Mutations in a minibinder against protocatechuate 3,4-dioxygenase subunit alpha

The binder covered an extended segment near the target's N-terminus and the neighbouring face of a sheet, where aromatic and aliphatic side chains lay among charged ones. The target was the alpha subunit of bacterial protocatechuate 3,4-dioxygenase, and the binder had 90 residues. All structures and outcomes here came from computation, and no affinity was measured.

Target sequence: MGAPATTPSQTVGPFFALPQGMLWDDGPELVPADREGAFVLRGVLRDGNGDPVPDGVIEIWQADEQGRFDHPDDPRPESSGWQGFGRCGTDPEGRFWFRTVKPGPLPTPGGQTEAPHIDVTVLARGMLNRVVTRVYFPDEAANDTDPVLSAVPAQRRDTLIGVAEADGVRFDIRLQGDGETVFFAV

Starting binder: GVLAEYKVVIEDLDLFSEESIDTIREVAEETFDLYFNEKGYEIIDSNFFPYQLLLRSRVRKKGGNPHLIDLDLEDNGDGEYTLIIRLPRF

Here is the predicted structure of the unmutated complex.
């Protein structure tokens, strides 16, 4: 019968995955190490006391370098097989990382353009709700006209902009307190 | 934004038992599949987060870009849940 069946899912267990015992297929390596433009996005997840959160799950969602997802109607010959999703459990020091590429800017349905960014979701066993945020790139002029970032109070925008490092970008996430990362309503 | 909203009643739940977690997941998956199947979407994968009552999925219409979609369950009490299918992008 051609009727759709319930899609099987992985249930994240009664506790979130441990750093060395991840319980899901998706991981932090969105691209192979030799991908042109590959960089490491890394950071530390901290709670309201500034303490590392060792049982967190960080998920990212992003476009490819040209601001697109793979589909058969794309006239360009290759953005081939792009799956812009990654997942990383935090380690005992709250650290997470991903290997990825810088996404291109994204057009919106309303005709605006979003600056290069990566969508970030944070889940943790002690949180009954997930929180969502974005990481924007440093020294990106398009940040000034990004419609989402422009709606954030100016004094808090820097919590959404990654810090350049020699081999990548640092994005620390603070769940509450001084320097709390801006989170968006879902 | 919100794509759809439903109310369901699930009888005889023990919220911390594996059986109840599986039942809630199955209701979420069936609701999600029904909504997207009627619209011609292929479901690429799904992950259920029981503490957050969240089903996080990737879907694609043939020839289209993949989308990340959430189904949230809000516990209304007495076995009633509101199921909300939404786009998680902000």
């Amino acid at each position: 019968m051609g009727a759709p069946a319930t899609t099987p899912s992985q249930t994240v267990g009664p506790f979130f995955a441990l750093p060395q015992g991840m319980l899901w297929d998706d991981g932090p390596e969105l691209v192979p190490a030799d991908r042109e433009g590959a960089f490491v996005l890394r950071g530390v997840l901290r709670d309201g006391n500034g303490d590392p959160v060792p049982d967190g799950v960080i998920e990212i969602w992003q476009a490819d370098e040209q601001g697109r997802f793979d589909h058969p109607d794309d006239p360009r010959p290759e953005s081939s097989g792009w799956q812009g999703f990654g997942r990383c459990g935090t380690d005992p020091e709250g650290r997470f990382w991903f290997r990825t590429v810088k996404p291109g800017p994204l057009p919106t349905p309303g005709g605006q353009t979003e600056a290069p960014h990566i969508d970030v979701t944070v889940l943790a066993r002690g949180m009954l709700n997930r929180v969502v945020t974005r990481v924007y790139f440093p020294d990106e002029a398009a940040n000034d006209t990004d419609p989402v970032l422009s709606a954030v109070p100016a004094q808090r925008r820097d919590t959404l902009i990654g810090v350049a490092e020699a081999d990548g970008v640092r994005f620390d996430i603070r769940l509450q307190g001084d320097g709390e990362t801006v989170f968006f309503a879902v | 934004g919100v794509l759809a909203e439903y109310k369901v009643v699930i009888e005889d739940l023990d919220l911390f038992s594996e059986e109840s977690i599986d039942t809630i997941r199955e209701v979420a998956e069936e609701t999600f599949d029904l909504y997207f199947n009627e619209k011609g979407y292929e479901i690429i994968d799904s992950n259920f987060f029981p503490y957050q009552l969240l089903l996080r999925s990737r879907v694609r219409k043939k020839g289209g870009n993949p989308h990340l979609i959430d189904l949230d369950l809000e516990d209304n009490g007495d076995g009633e849940y509101t199921l909300i299918i939404r786009l998680p992008r902000f």

Initially, the binder's second strand paired through Ser46 and Phe48 with the backbone of target Gln10 and Val12. Binder Arg56 and Arg58 formed salt bridges to target Glu59 and Asp26, and binder Asp70 and Asp72 to target Arg130. Each mutant was made from, and compared with, the best design so far, called the reference.

D33I was predicted to be tolerated, leaving the reference unchanged. In the binder's first helix, Asp33 had packed and hydrogen-bonded against target Thr6 and Thr7. Isoleucine found no lasting partner and the pose shifted, with binder Leu87 reaching target Pro72. The aspartate's bonds appeared dispensable.

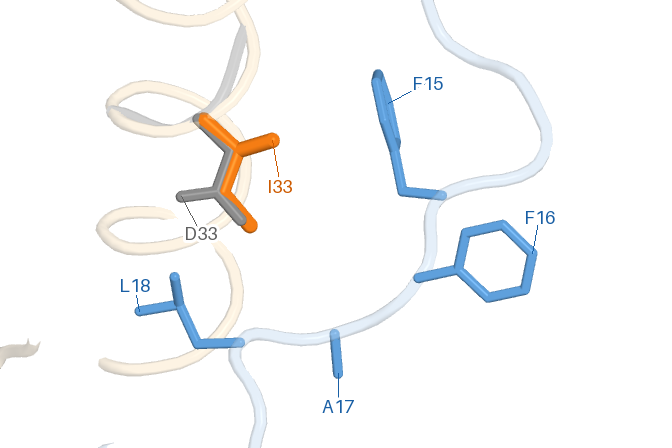
D33I near target Phe15, Phe16 and Leu18, with the old binder overlaid on the new pose (old side chain gray, new orange, target blue). Here and below, any dashes link polar atoms that lie close in one sampled model; some don't hold up in repeat predictions, and the text doesn't count them.

N47F ranked lower. Asn47, on the binder's pairing strand, had only grazed target Ser9, Gln10, Trp24 and Arg87. With phenylalanine the complex could not be modelled confidently, perhaps because the ring was too bulky for that space.

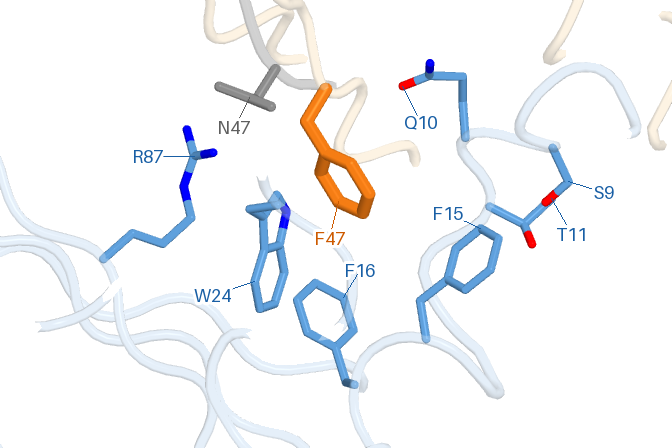
N47F with target Gln10, Trp24 and Arg87.

D33F/R56K/N65H/D70E was predicted to bind far worse, and no reliable pose emerged. Besides replacing Asp33, it altered binder Arg56, which bonded to target Glu59 and Thr121, binder Asn65, against target Phe69 and His71, and binder Asp70, paired with target Arg130. Preserving charge at 56 and 70 need not preserve salt-bridge geometry, but no single mutation could be blamed.

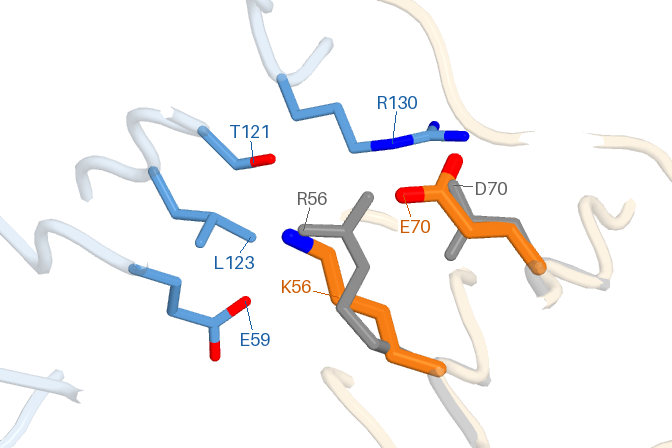
R56K and D70E on the earlier pose, with target Glu59, Thr121 and Arg130.

With E30T/N47L/N65M/L68M, the modelled interaction got much weaker. Binder Glu30 and Asn47 had been marginal contacts, whereas Asn65 and Leu68 had rested on target rings, the leucine on Trp61. The mutant's placement was uncertain, so the individual effects stayed unresolved.

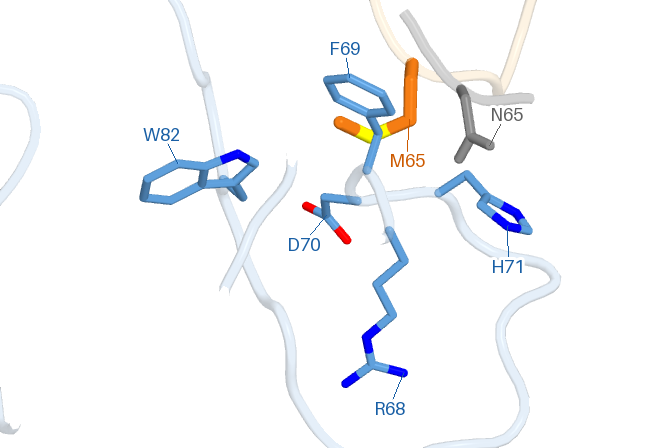
N65M on the earlier pose, with target Phe69, Asp70 and His71.

I21V/E29D/F49L/P50A was predicted to diminish binding and gave no dependable pose. Binder Phe49 had covered target Val12 and Leu123, binder Pro50 and, faintly, Ile21 had touched target Thr11, and binder Glu29 had bonded to target Ser9. Every replacement was smaller, so together they may have loosened the fit around the target's N-terminal segment.

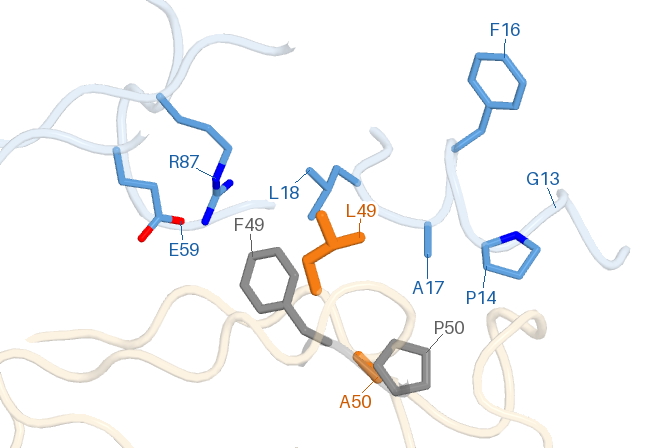
F49L and P50A with target Pro14, Phe16 and Leu18.

R86I ranked about level with the reference and was not kept. Arg86, on the binder's fifth strand, had packed on target Val186 and bonded to its backbone. Isoleucine merely brushed target Arg130, suggesting that those contacts contributed little.

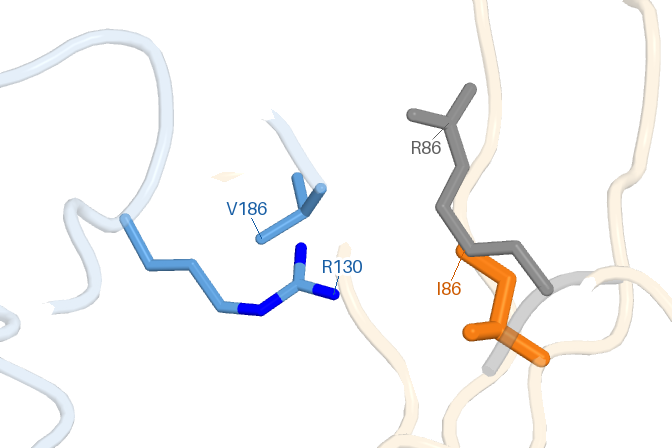
R86I with target Arg130 and Val186.

Q52V was predicted to be damaging. From a binder loop, Gln52 had lain against target Leu123 and Asn129 while hydrogen-bonding to the backbone of Ala124 and Met127. Valine has neither that reach nor an amide, which probably explained why the model no longer settled on a pose.

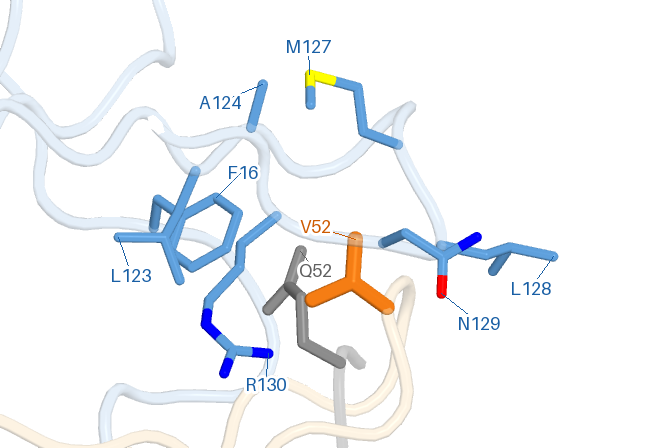
Q52V on the earlier pose, with target Leu123, Ala124, Met127 and Asn129.

R25Y/N65L/R86D/F90Y ranked lower, without a trustworthy structure. It replaced binder Arg25, which bonded to target Thr11, and binder Phe90, whose backbone bonded to target Arg134. It also made binder position 65 hydrophobic and reversed the charge at 86. Any of these could have contributed.

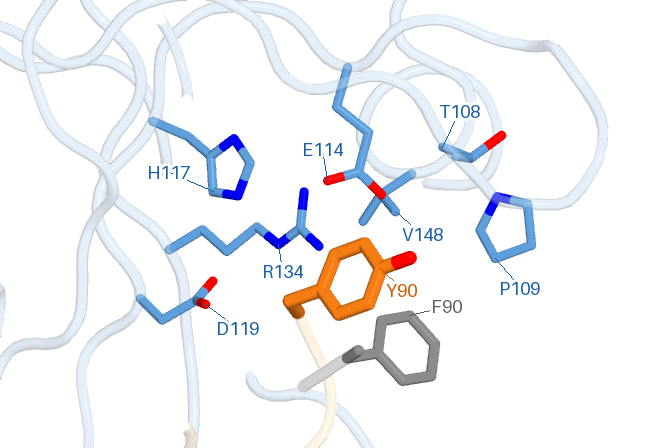
F90Y on the earlier pose, with target His117, Asp119 and Arg134.

R86E was predicted to bind worse, and its pose was uncertain. Since isoleucine had been tolerated, losing the arginine was an unlikely explanation. The added negative charge was more suspect, possibly because it lay near the target's C-terminus at Val186.

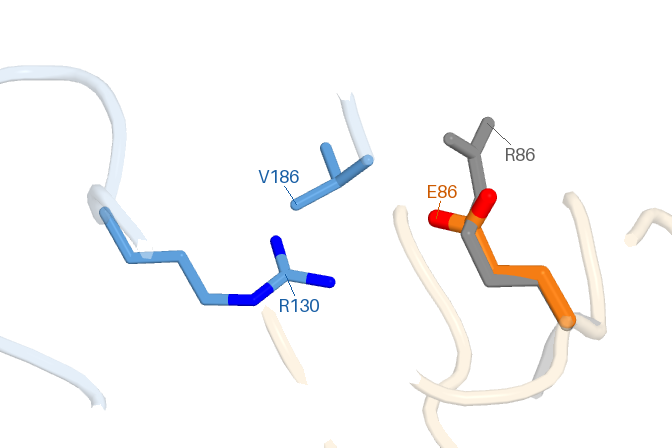
R86E on the earlier pose, with target Arg130 and Val186.

The modelled interaction weakened with I43L/D45A/F48H/R56M, which could not be placed with confidence. Binder Ile43 had packed on target Thr7, and binder Phe48 on target Thr11. Removing binder Asp45 should have eased repulsion from target Asp26, but methionine at 56 could not bridge to target Glu59. Any benefit was hidden within the combination.

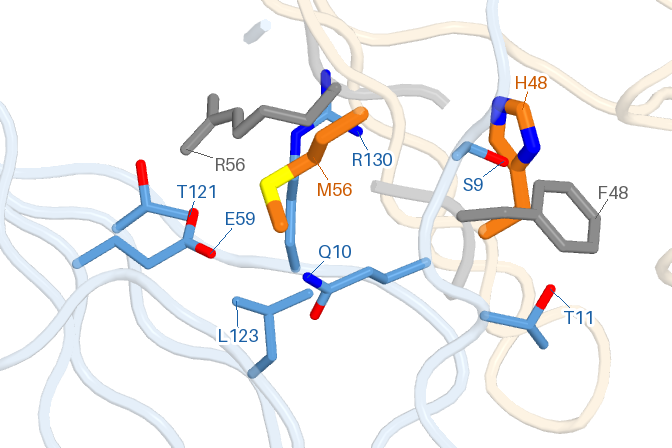
R56M and F48H on the earlier pose, with target Thr11, Glu59 and Thr121.

I43R was predicted to boost binding and became the reference. Where isoleucine on the binder's second strand had packed on target Thr7, arginine only skimmed Thr7 and Ser9. Elsewhere, binder Arg58 and Leu68 reached target Trp24 and binder Asn65 bonded to target Asp70, while binder Asp33 lost contacts. The gain may have come from this resettling, since the arginine's own contacts did not explain it.

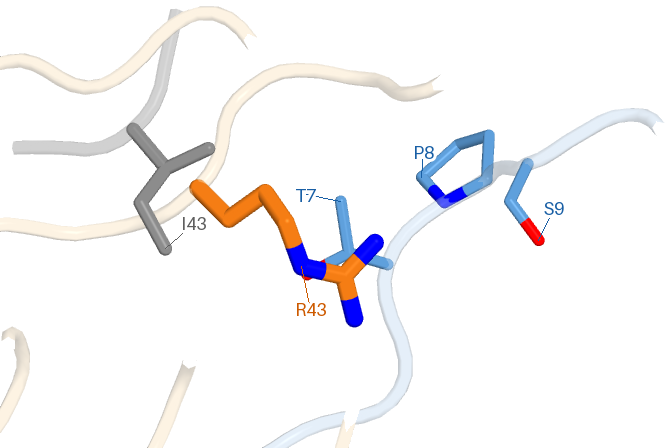
I43R with target Thr7, Pro8 and Ser9.

Y51D ranked lower. The ring of binder loop residue Tyr51 had lain on target Pro14, and aspartate kept no stable contact. Binder Arg56 also lost target Thr121, although binder Pro88 gained target Trp61. Aromatic rings pack well on proline, and a small charged group was probably a poor substitute.

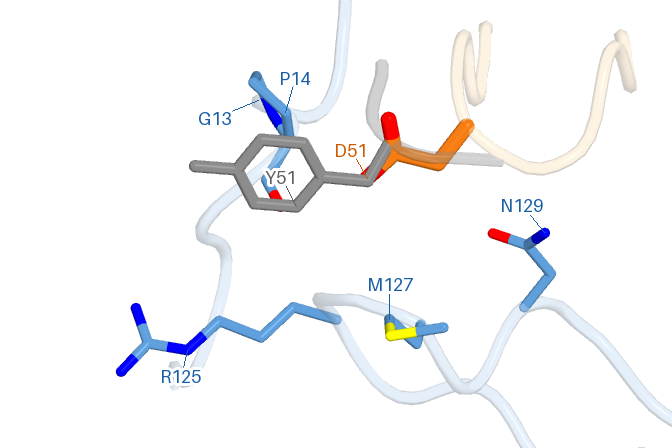
Y51D with target Pro14 and Arg125.

R43Y was predicted to be strongly damaging, leaving no convincing pose. Binder Arg43 had made only light contact with target Thr7 and Ser9, too little to explain such a drop. A rigid ring may have fitted poorly where both isoleucine and arginine had been accommodated.

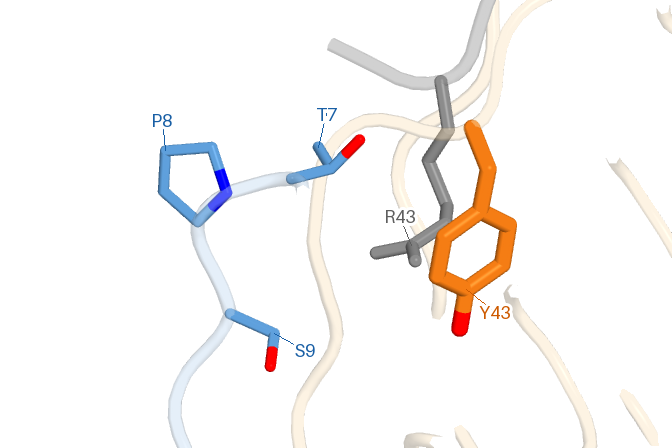
R43Y on the earlier pose, with target Thr7, Pro8 and Ser9.

I21M/E29Y/P50D/L68A ranked far lower, with the binder's position in doubt. Binder Ile21 had no regular partner, but Glu29 had bonded to target Ser9, Pro50 had packed on target Thr11, and Leu68 had nestled against target Trp24, Trp61 and Phe85. Shrinking that leucine plausibly left a hydrophobic gap, though it was not tested alone.

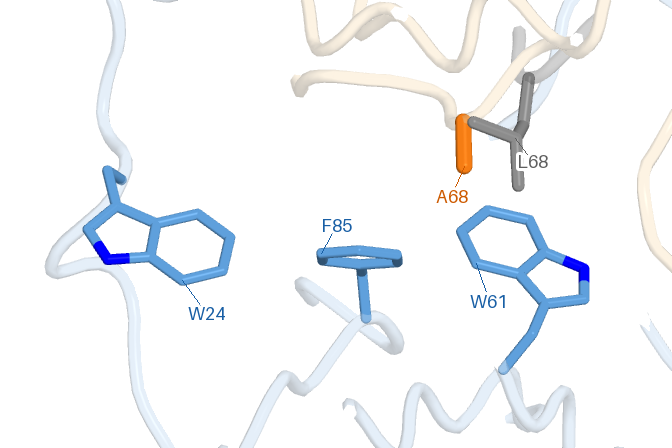
L68A with target Trp24, Trp61 and Phe85.

For I44E, the modelled interaction got weaker. Both side chains, on the binder's second strand, scarcely reached target Thr7. Farther away, binder Arg56 lost target Thr121 while binder Pro88 and Phe90 gained contacts. The local contacts offered no clear cause.

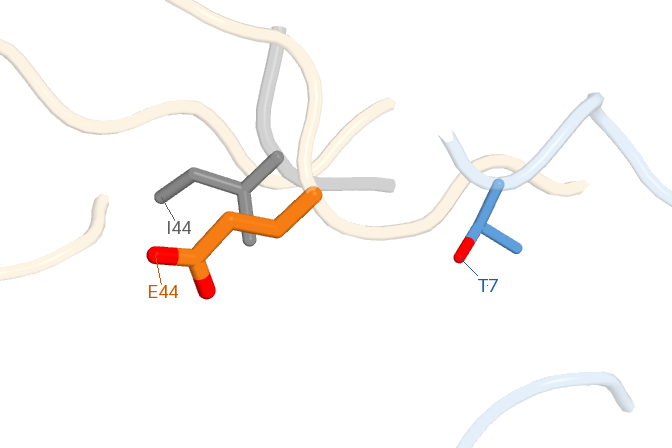
I44E with target Thr7.

L54F was predicted to be advantageous and was carried forward with Arg43. On the binder's third strand, leucine had packed on target Arg130, and phenylalanine kept that contact while extending to target Leu123. The broader ring probably covered this patch more fully. Binder Pro88 also gained target Trp61, while binder Arg56 stopped packing on target Thr121.

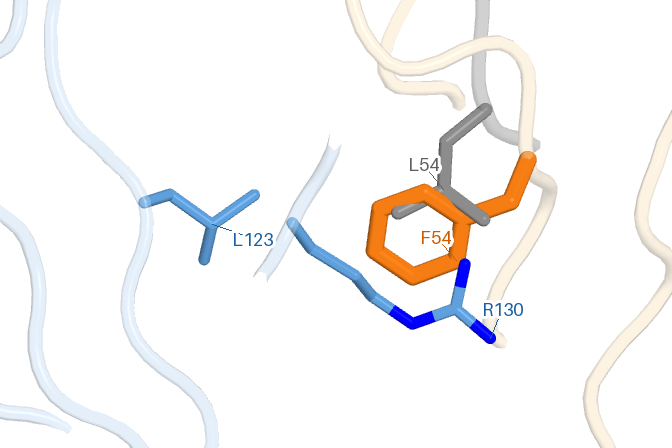
L54F with target Leu123 and Arg130.

R58Y was predicted to bind much worse, and no pose was well supported. Arg58, also on the binder's third strand, had combined packing on target Trp24 with a salt bridge to target Asp26. Tyrosine could offer packing but no positive charge, so the lost bridge was a likely cause.

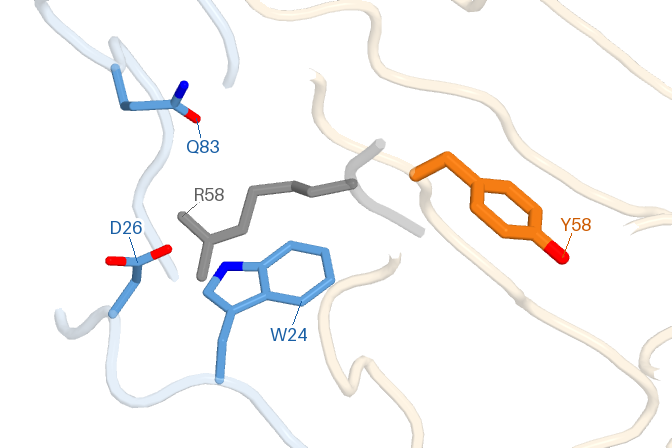
R58Y on the earlier pose, with target Trp24, Asp26 and Gln83.

E5Q/K7P/N47V/F90M ranked higher and became the reference. Binder positions 5 and 7 made no persistent target contact before or after. Binder Asn47 had by now bonded to target Met22 and Arg87, whereas valine touched the target only lightly. Binder Phe90 had packed on target Val132, Arg134 and Phe184; methionine instead lay against target Phe69, His71, Asp73 and Asp74, its backbone bonding to target His117. Binder Arg43 also gained packing and a backbone bond to target Thr7. The relocated C-terminus may have helped, but no mutation was isolated.

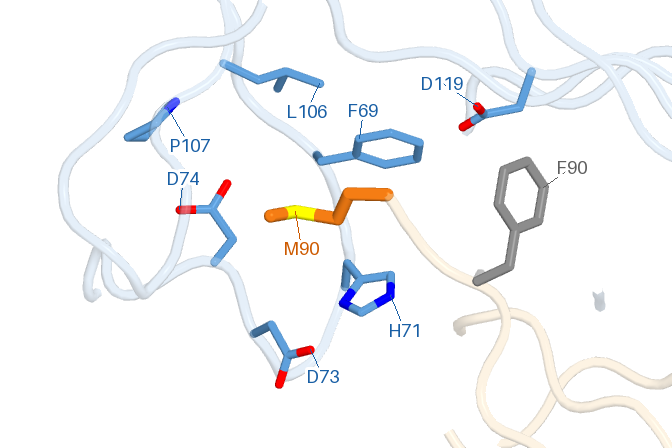
F90M near target Phe69, His71, Asp73 and Asp74, with the old binder overlaid on the new pose.

That mutant was the best overall. Carrying E5Q/K7P/I43R/N47V/L54F/F90M, it ranked far higher than the start and had a confidently predicted interface.

Final binder: GVLAQYPVVIEDLDLFSEESIDTIREVAEETFDLYFNEKGYERIDSVFFPYQLFLRSRVRKKGGNPHLIDLDLEDNGDGEYTLIIRLPRM

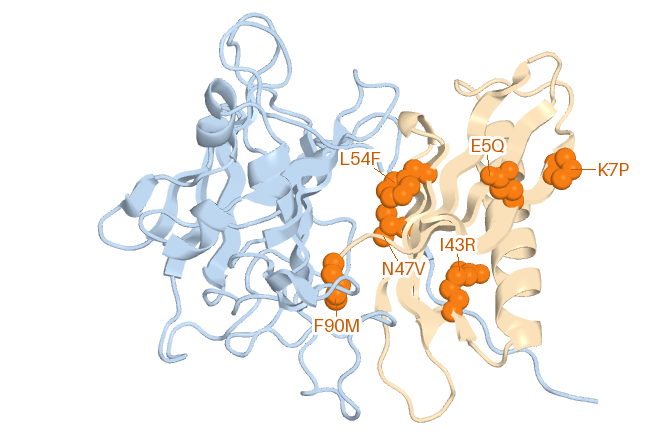
The final complex, with the target pale blue, the binder pale orange and side chains differing from the start as orange spheres.

Overall, the predictions favored a binder that paired its second strand with the target's N-terminal segment through Ser46 and Phe48. Single mutants supported an aromatic ring at binder 51 against target Pro14, a glutamine at 52 reaching the backbone of target Ala124 and Met127, and phenylalanine at 54 across target Leu123 and Arg130. They also favored arginine at binder 58 for target Asp26 and, for less clear reasons, at 43.

Support was less direct for binder Phe49 on target Val12 and Leu123, binder Leu68 on target Trp61 and Phe85, and the salt bridges from binder Arg56 to target Glu59 and binder Asp70 and Asp72 to target Arg130. Binder Val47 and Met90 ranked higher only as part of a group, while positions 33 and 86 accepted isoleucine. The predictions argued against acidic residues at binder 44, 51 and 86, valine at 52, and aromatic rings at 43, 47 and 58.